The surface covered by this binder, on a BLUF domain-containing protein from Methylobacterium, consisted mainly of a helix, a neighbouring strand and the loop joining them. It offered hydrophobic side chains between helix and strand, and backbone groups available for hydrogen bonding along the strand and loop.

Target sequence: MPERLLRLVYRSAVAHQPDVLRLRGDVRAILGAARRRNARMGVTGLLLHTGTVFLQVLEGPQRAVQEIFGIVMADPRHHTIAVIEMTFPERRRFPDWAMGYLGAAPDPQEPGLSPGLSPSLSLGLSGEIARLDDLPADLLQRTILSFVGRLASAGPGMSRALLG

Starting design, a 79-residue minibinder: MTAKEIMAEHLGEFFKFMAVLYKTLQSMGEKLDSSSKKEKKKLQKKIKRLLKEYRKEQKRLNEKQIEYRKQVREDEAAQ

In silico complex, binder last:
């Protein structure tokens, strides 16, 4: 009867957005809607945005994660979705965030936003994430989740969940 | 059935497939660490076949995304 905790990790390609103001608007819209819905549904996670790729971690009851992923499937801001992990962990990786954010296009004019990814880190992550289909699934999952886990443990000042 | 309901059924089946696939790949990966050279070669071949099924299912998912986004857009335009 009680649903098991599910973790779903996917990556996708960002739909072409050449305007930085448009990109910042997209990020704000994504985060606002996601945070309200995730909190209501008992879902936590992280959105990583390198400028060219998204990687998202969703954790929660399976039916909630499936419903949110259905919304992801309708979103025109990305394409070429690949699910790279689906597990049933004992504990959440991101228990404190309805949707954390770590991204390449912060709004430097908006107070309360943490600094974004450096350009070189964003480029490295984009290449690494884009090659996810070429690696054995076990190695890939360990590599990405180790990296994302290290970012999640950097503390509240480094958390992108506070950018909203 | 609505487009949203059809997608929900597809995602339910996709989630079942991926959960089994991921568990199977994880188990085979663990066996690699303790396997002889001959056993590793057999396991690696099985893992490659499973990864082909994974990629096939990912392609189907993307095709469904395209179809679903088209339906959602058409429904919104009709409102």
């Amino acid at each position: 009867m009680p649903e098991r905790l599910l973790r779903l990790v996917y990556r996708s390609a960002v739909a072409h957005q050449p305007d930085v103001l448009r990109l910042r608007g997209d990020v704000r819209a994504i985060l606002g809607a996601a945070r309200r819905r995730n909190a209501r549904m008992g879902v936590t996670g992280l959105l990583l945005h390198t400028g060219t790729v998204f990687l998202q971690v969703l954790e929660g009851p399976q039916r909630a994660v499936q419903e949110i992923f259905g919304i992801v499937m309708a979103d025109p801001r990305h394409h070429t979705i690949a699910v790279i992990e689906m597990t049933f962990p004992e504990r959440r990786r991101f228990p404190d965030w309805a949707m954390g954010y770590l991204g390449a296009a912060p709004d430097p004019q908006e107070p309360g936003l943490s600094p974004g990814l450096s350009p070189s880190l964003s480029l490295g992550l984009s290449g690494e994430i884009a090659r996810l289909d070429d690696l054995p699934a076990d190695l890939l999952q360990r590599t990405i989740l180790s990296f994302v886990g290290r970012l999640a443990s950097a503390g509240p000042g480094m958390s992108r969940a506070l950018l909203g | 059935m609505t487009a949203k309901e059809i997608m929900a059924e597809h995602l339910g089946e996709f989630f079942k497939f991926m959960a089994v696939l991921y568990k199977t790949l994880q188990s085979m990966g663990e066996k690699l660490d303790s396997s002889s050279k001959k056993e590793k070669k057999k396991l690696q071949k099985k893992i490659k076949r499973l990864l082909k099924e994974y990629r096939k299912e990912q392609k189907r998912l993307n095709e469904k995304q395209i179809e679903y986004r088209k339906q959602v857009r058409e429904d919104e335009a009709a409102q």

All structures and binding outcomes here were computed rather than measured.

Two binder helices lay against this surface. From the first, Leu11 and Phe15 reached the target helix around Phe69, while Phe14, Met18 and Tyr22 met the strand. From the second, Tyr54, Gln58, Asn62 and Gln65 formed a row of hydrogen bonds to the target's backbone. Each variant was made by mutating the best design so far.

With Tyr54Val and Val72Phe, the binder was predicted to grip the target far worse. Tyr54 had rested against target Val83 and hydrogen-bonded to its backbone, whereas valine, short and lacking a hydroxyl, made no lasting contact. Binder position 72 had no stable contact before or after. Losing the tyrosine was the likelier cause, although the two mutations were not separated.

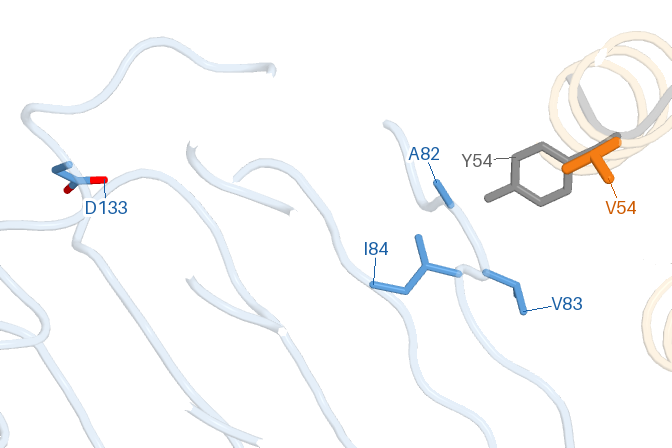
Tyr54Val beside target Val83 and Asp133, with the old side chain gray, the new one orange and target residues blue. Only one of the repeated predictions is pictured each time, with dashes for its possible hydrogen bonds; some don't hold up in repeat predictions, and the text doesn't count them.

Given Tyr54Leu and Gln65Ala, binding was expected to diminish. Leucine also failed to engage target Val83. Farther along the second helix, alanine still touched target Met73 but gave up glutamine's contact with Ile81 and its hydrogen bonds to the Met73 and His78 backbone. New hydrogen bonds from binder Tyr22 and Arg69 apparently did not compensate.

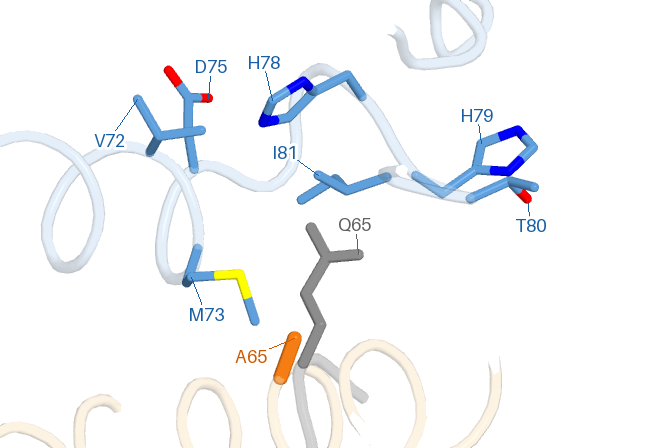
Gln65Ala near target Met73, His78 and Ile81.

The next variant carried Phe15Ala and Arg69Gln, and its predicted affinity worsened sharply. Phe15 had nestled among target Leu6, Leu8, Val65, Gln66, Phe69 and Met86, while binder Arg69 had lain against target Ala74 and Pro76. The variant could not be placed reliably on the target. A methyl group would plausibly leave the ring's pocket empty, though either mutation could have contributed.

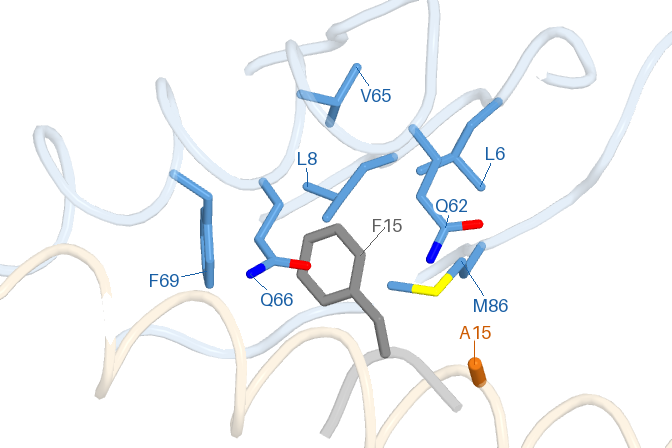
Phe15Ala, overlaid on the earlier pose, among target Leu8, Val65, Phe69 and Met86.

Leu11His and Phe14Val, placed in the best design so far, shifted computed binding very unfavorably. Leu11 had covered target Gln66, Phe69 and Met73, and binder Phe14 had touched target Val83. No dependable binding arrangement emerged. A polar ring at one position and a smaller side chain at the other may have eroded the first helix's hydrophobic face.

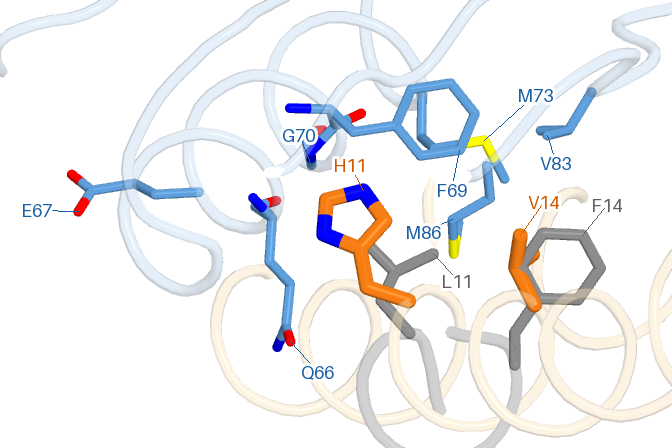
Leu11His and Phe14Val, overlaid on the earlier pose, near target Phe69, Met73 and Val83.

The variant with Leu51Tyr and Asn62Tyr was modelled as binding much less tightly than the best design so far. On the second helix, Leu51 had touched target Ala137, and Asn62 had met target Thr80 while hydrogen-bonding to the Ile81 backbone. The new complex was too uncertain to read, but two bulky rings may have kept the helix from sitting close.

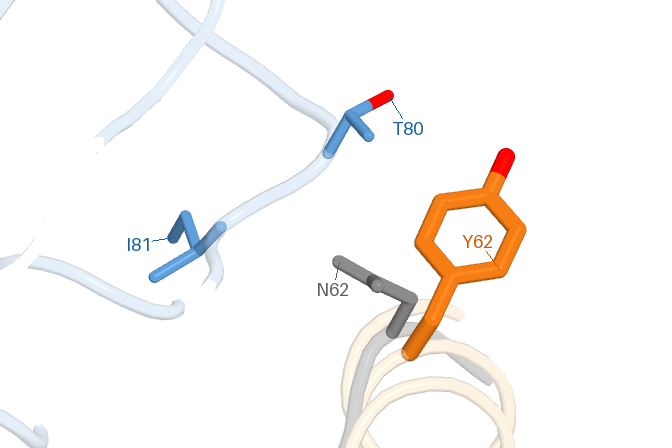
Asn62Tyr beside target Thr80 and Ile81.

Once the binder acquired Gln58Asn, the complex was predicted to be more stable, and this variant became the best design so far. Asparagine kept the contact with target Ala82 and the hydrogen bond to the Val83 backbone, and now also packed against Val83, a contact that binder Met18 lost. The same amide on a side chain one carbon shorter seemed to fit the gap between binder helix and target strand better.

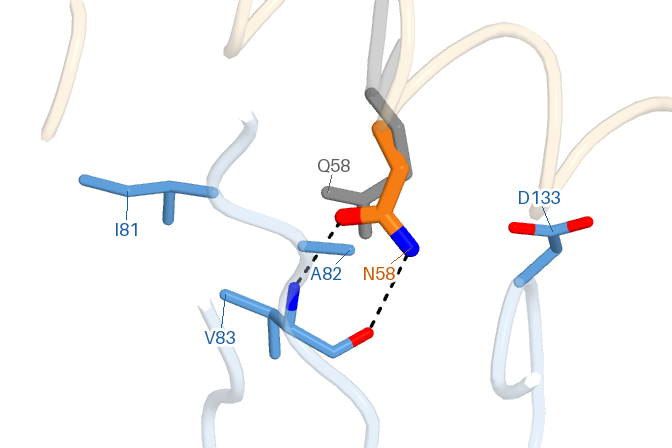
Gln58Asn against target Ala82 and Val83.

With Ala19Lys and Leu61Ala added to the Asn58 design, the predicted grip was far worse. Ala19 had started out against target Met86 and Phe88, and Leu61 against target Phe69 and Met73. The variant had no trustworthy placement. One mutation brought a charge to a hydrophobic patch and the other removed hydrophobic bulk, so either could have been responsible.

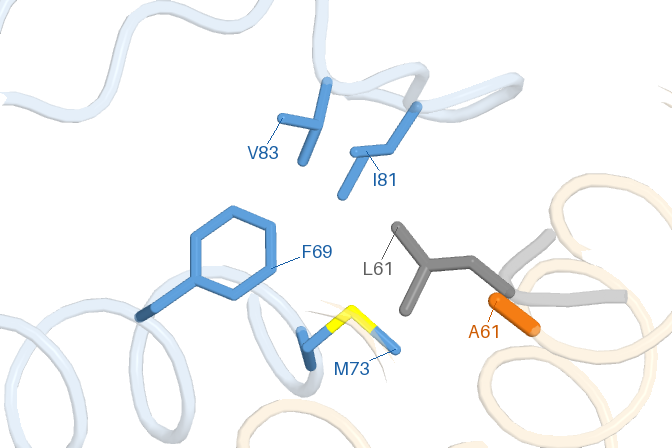
Leu61Ala, overlaid on the earlier pose, near target Phe69 and Met73.

Given Leu11Glu alone, expected binding was greatly diminished. The binder's position became uncertain, so only the old contacts could be read: leucine had lain across target Gln66, Phe69 and Met73. A carboxylate there would probably have to shed water without gaining a positive partner. This single mutation showed that binder position 11 was sensitive in its own right.

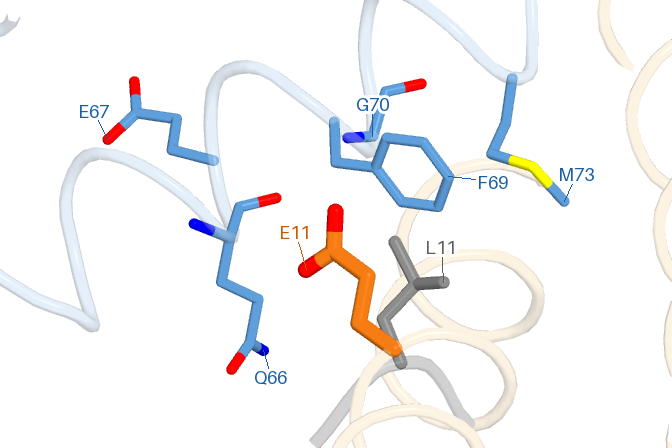
Leu11Glu, overlaid on the earlier pose, facing target Gln66, Phe69 and Met73.

Phe14Val and Leu61Ile came next, and computed affinity fell steeply. Valine lost phenylalanine's contact with target Val83, while isoleucine retained target Met73 but lost Phe69. Binder Ala8 and Leu11 also let go of target Gln66. Both replacements were hydrophobic, which suggested that reach and branching mattered as well, though the blame could not be divided.

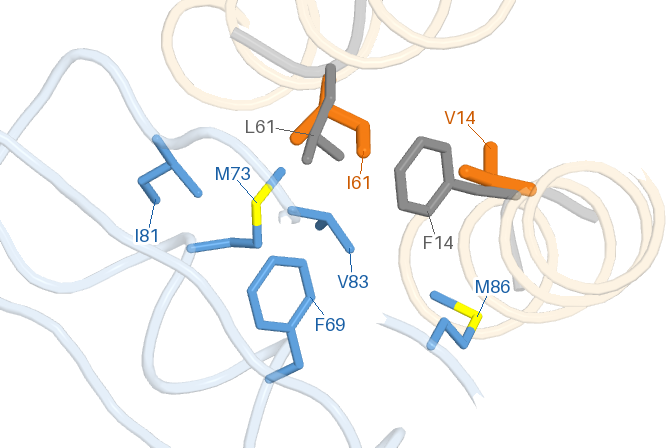
Leu61Ile and Phe14Val around target Phe69, Met73 and Val83.

Introducing Asn62Pro and Tyr68Phe moved predicted binding in a strongly unfavorable direction. Proline still touched target Thr80 but lost the hydrogen bond that asparagine made to that residue's backbone in this design. Phenylalanine preserved tyrosine's contacts with target Met73 and Ala74. Proline, which also tends to distort helices, was therefore the stronger suspect.

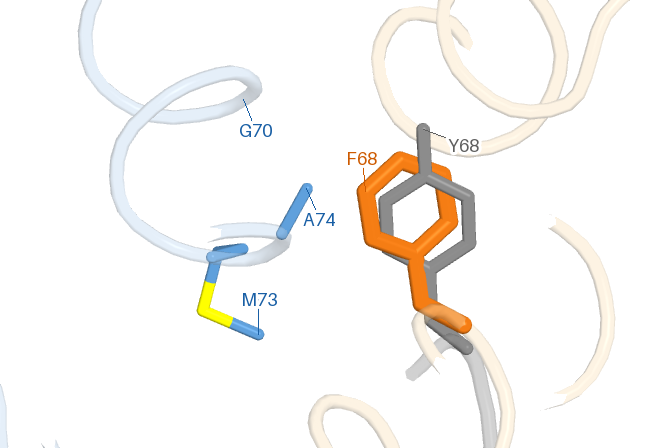
Tyr68Phe beside target Met73 and Ala74.

The Phe15Trp and Gln65Ile variant was computed to bind less tightly than the best design so far. Tryptophan gained target Leu8 but lost Leu6 and Val65, and binder Ala8, Leu11 and Ala19 each lost a contact. Isoleucine touched target Met73 and Ile81, as glutamine had. The larger ring may have displaced the first helix, although it was not tested alone.

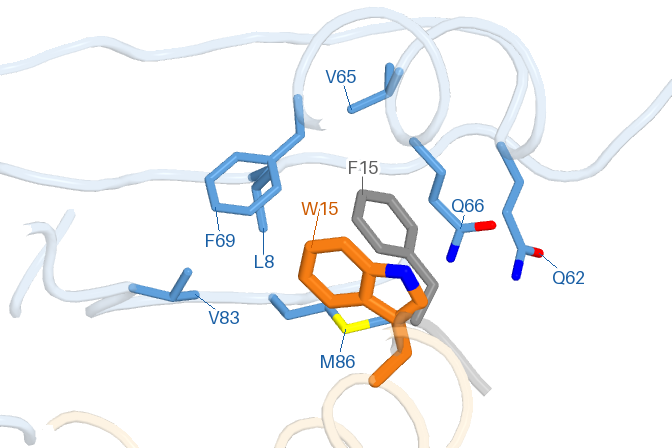
Phe15Trp among target Leu8, Val65, Phe69 and Met86.

When the binder took on Phe15Arg and Leu25Met, the modelled complex became far less stable, and its geometry was unreliable. Binder Leu25 had made no persistent target contact, whereas Phe15 had filled the pocket around target Phe69 and Met86. Putting a charged side chain into that largely nonpolar site was the more plausible explanation.

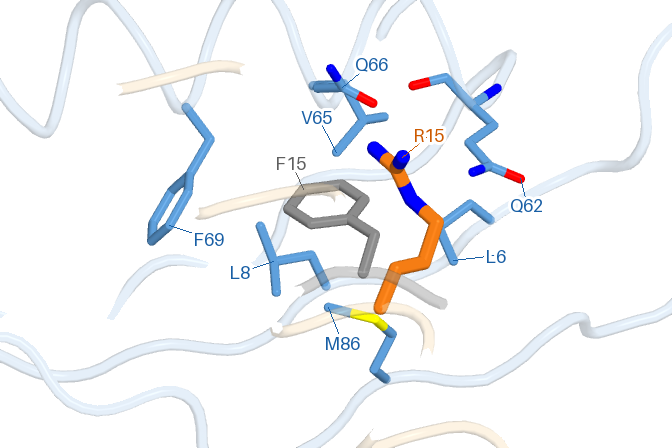
Phe15Arg, overlaid on the earlier pose, near target Leu6, Phe69 and Met86.

With Asn58Val, the binder was expected to hold the target far more weakly. Valine only grazed target Ile81, Ala82 and Val83, and its side chain could not replace asparagine's hydrogen bond to the Val83 backbone. Together with the glutamine comparison, this suggested that the position needed both a polar group and a suitable length.

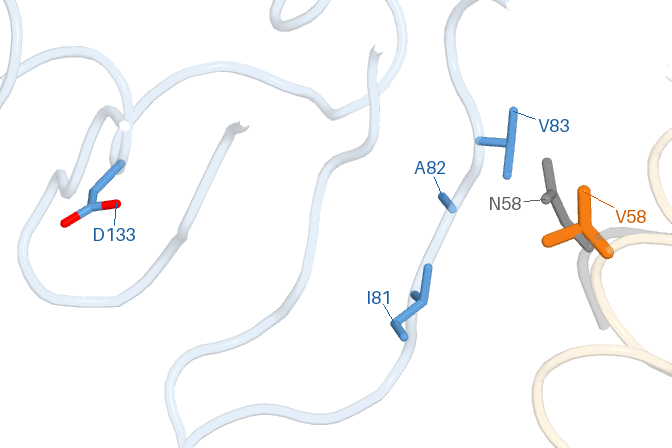
Asn58Val facing target Ile81, Ala82 and Val83.

Given Phe14Trp, predicted binding was much diminished. Tryptophan kept target Val83 and added Met86, but binder Leu11 lost target Gln66 and Met73, and the backbone of binder Ala8 lost its hydrogen bond to Gln66. The bigger ring appeared to gain a local contact at the expense of its neighbours' fit.

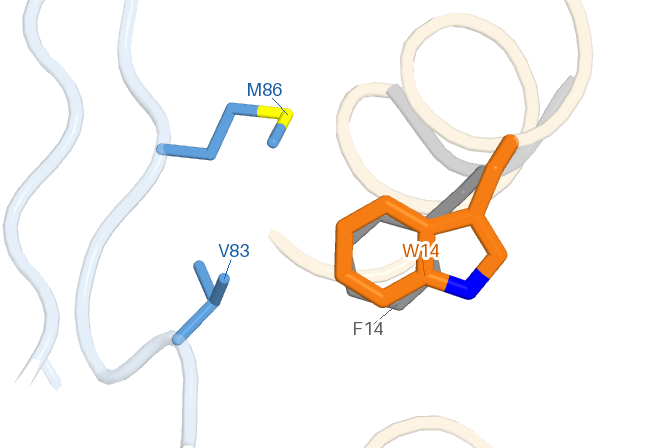
Phe14Trp beside target Val83 and Met86.

Tyr22Asn and Gln65Met followed, and predicted affinity improved, so both were carried forward with Asn58. Tyrosine had rested on target Glu85 and Thr87; asparagine met Glu85 and Met86 and hydrogen-bonded to the Met86 backbone. Methionine, flexible and nonpolar, kept target Met73 and Ile81 and added His79. Binder Arg69 also gained hydrogen bonds to the backbone of target Met73 and Asp75. Either mutation, or both, could have supplied the gain.

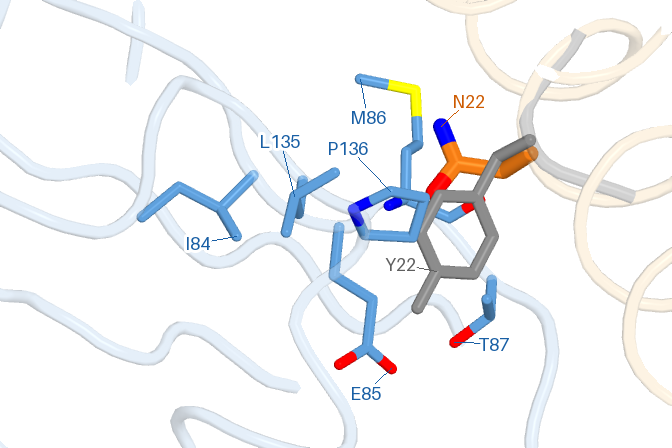
Tyr22Asn along target Glu85, Met86 and Thr87.

Tyr68Gln, placed in this new best design so far, shifted computed binding unfavorably. Late in the second helix, tyrosine had leaned on target Ala74, whereas glutamine merely brushed Met73 and Ala74. Binder Tyr54 also lost its hydrogen bond to target Val83. A broad ring probably covered this end of the target helix better than a slender polar chain.

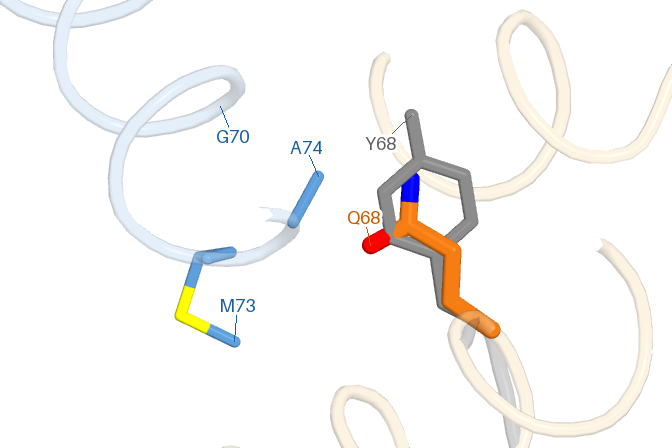
Tyr68Gln near target Met73 and Ala74.

The Ala19Ile and Thr24Gln variant was predicted to bind about as tightly as the best design so far, and was not retained. Isoleucine kept target Phe88 and added Met86, while binder position 24 stayed out of the interface. The extra packing may have been offset as binder Lys23 approached the like charge of target Arg4 and binder Tyr54 lost its hydrogen bond.

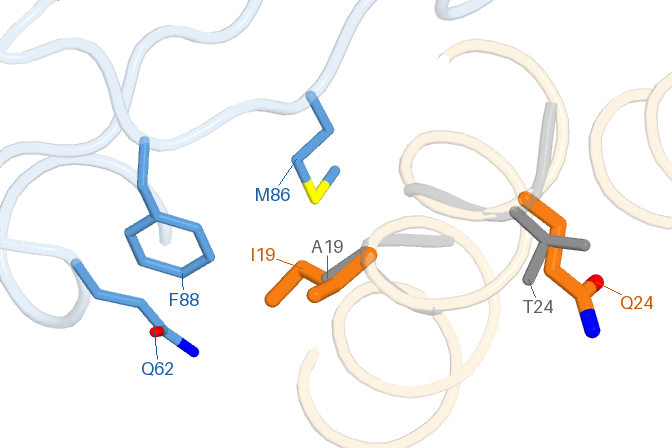
Ala19Ile and Thr24Gln, with target Met86 and Phe88.

After the binder acquired Phe17Asp and Val72Leu, the complex was expected to be about as stable as before, and neither mutation was kept. Binder position 17 made no lasting target contact with either side chain, which may explain why it accepted a charge. Leucine reached target Ala74, as valine had not, without an evident net benefit.

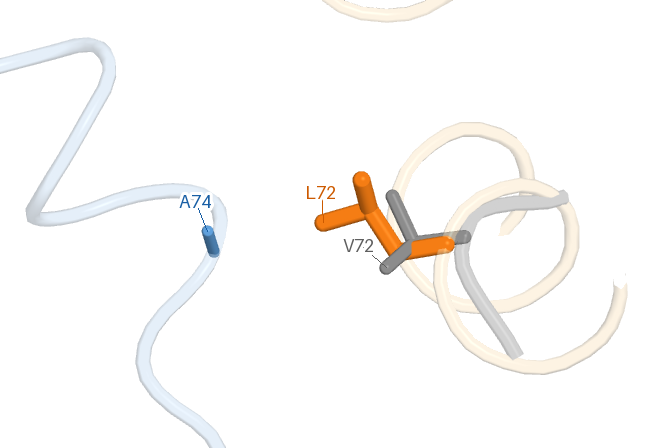
Val72Leu beside target Ala74.

The best design overall combined Tyr22Asn, Gln58Asn and Gln65Met, and its predicted binding was far better than that of the starting design.

Final sequence: MTAKEIMAEHLGEFFKFMAVLNKTLQSMGEKLDSSSKKEKKKLQKKIKRLLKEYRKENKRLNEKMIEYRKQVREDEAAQ

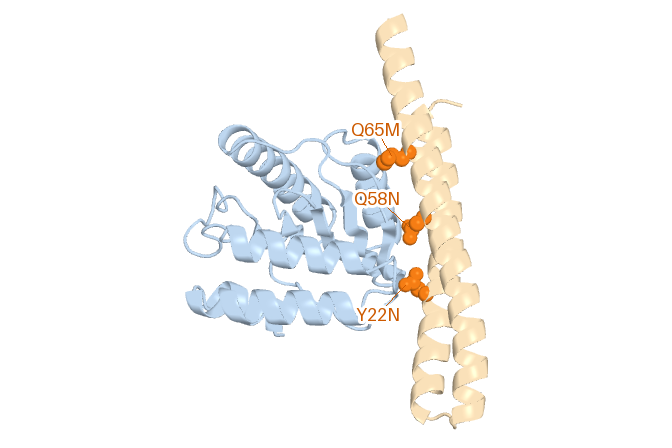
The final complex, with the target pale blue, the binder pale orange and the side chains that differ from the start as orange spheres.

For this target, the predictions favored a closely fitted hydrophobic centre. Binder Phe15 filled the pocket between the target's helix and strands, Leu11 and Leu61 covered target Phe69 and Met73, and binder Phe14 and Met18 met target Val83. Toward the target's loop, the preferred design had a flexible, nonpolar Met65 and an aromatic Tyr68. Around that centre, the predictions favored polar side chains able to reach the target's backbone: short amides at binder positions 22, 58 and 62, supported by Tyr54 and Arg69. Single mutations backed these preferences at positions 11, 14, 58 and 68, while the rest relied on paired mutations or contacts alone.

The predictions argued against charges in the hydrophobic centre, shrinking or enlarging the binder's rings at 14 and 15, and replacing its hydrogen-bonding side chains at 54, 58 and 62 with nonpolar ones. An added contact was no guarantee of better predicted binding, especially when neighbouring residues lost their own.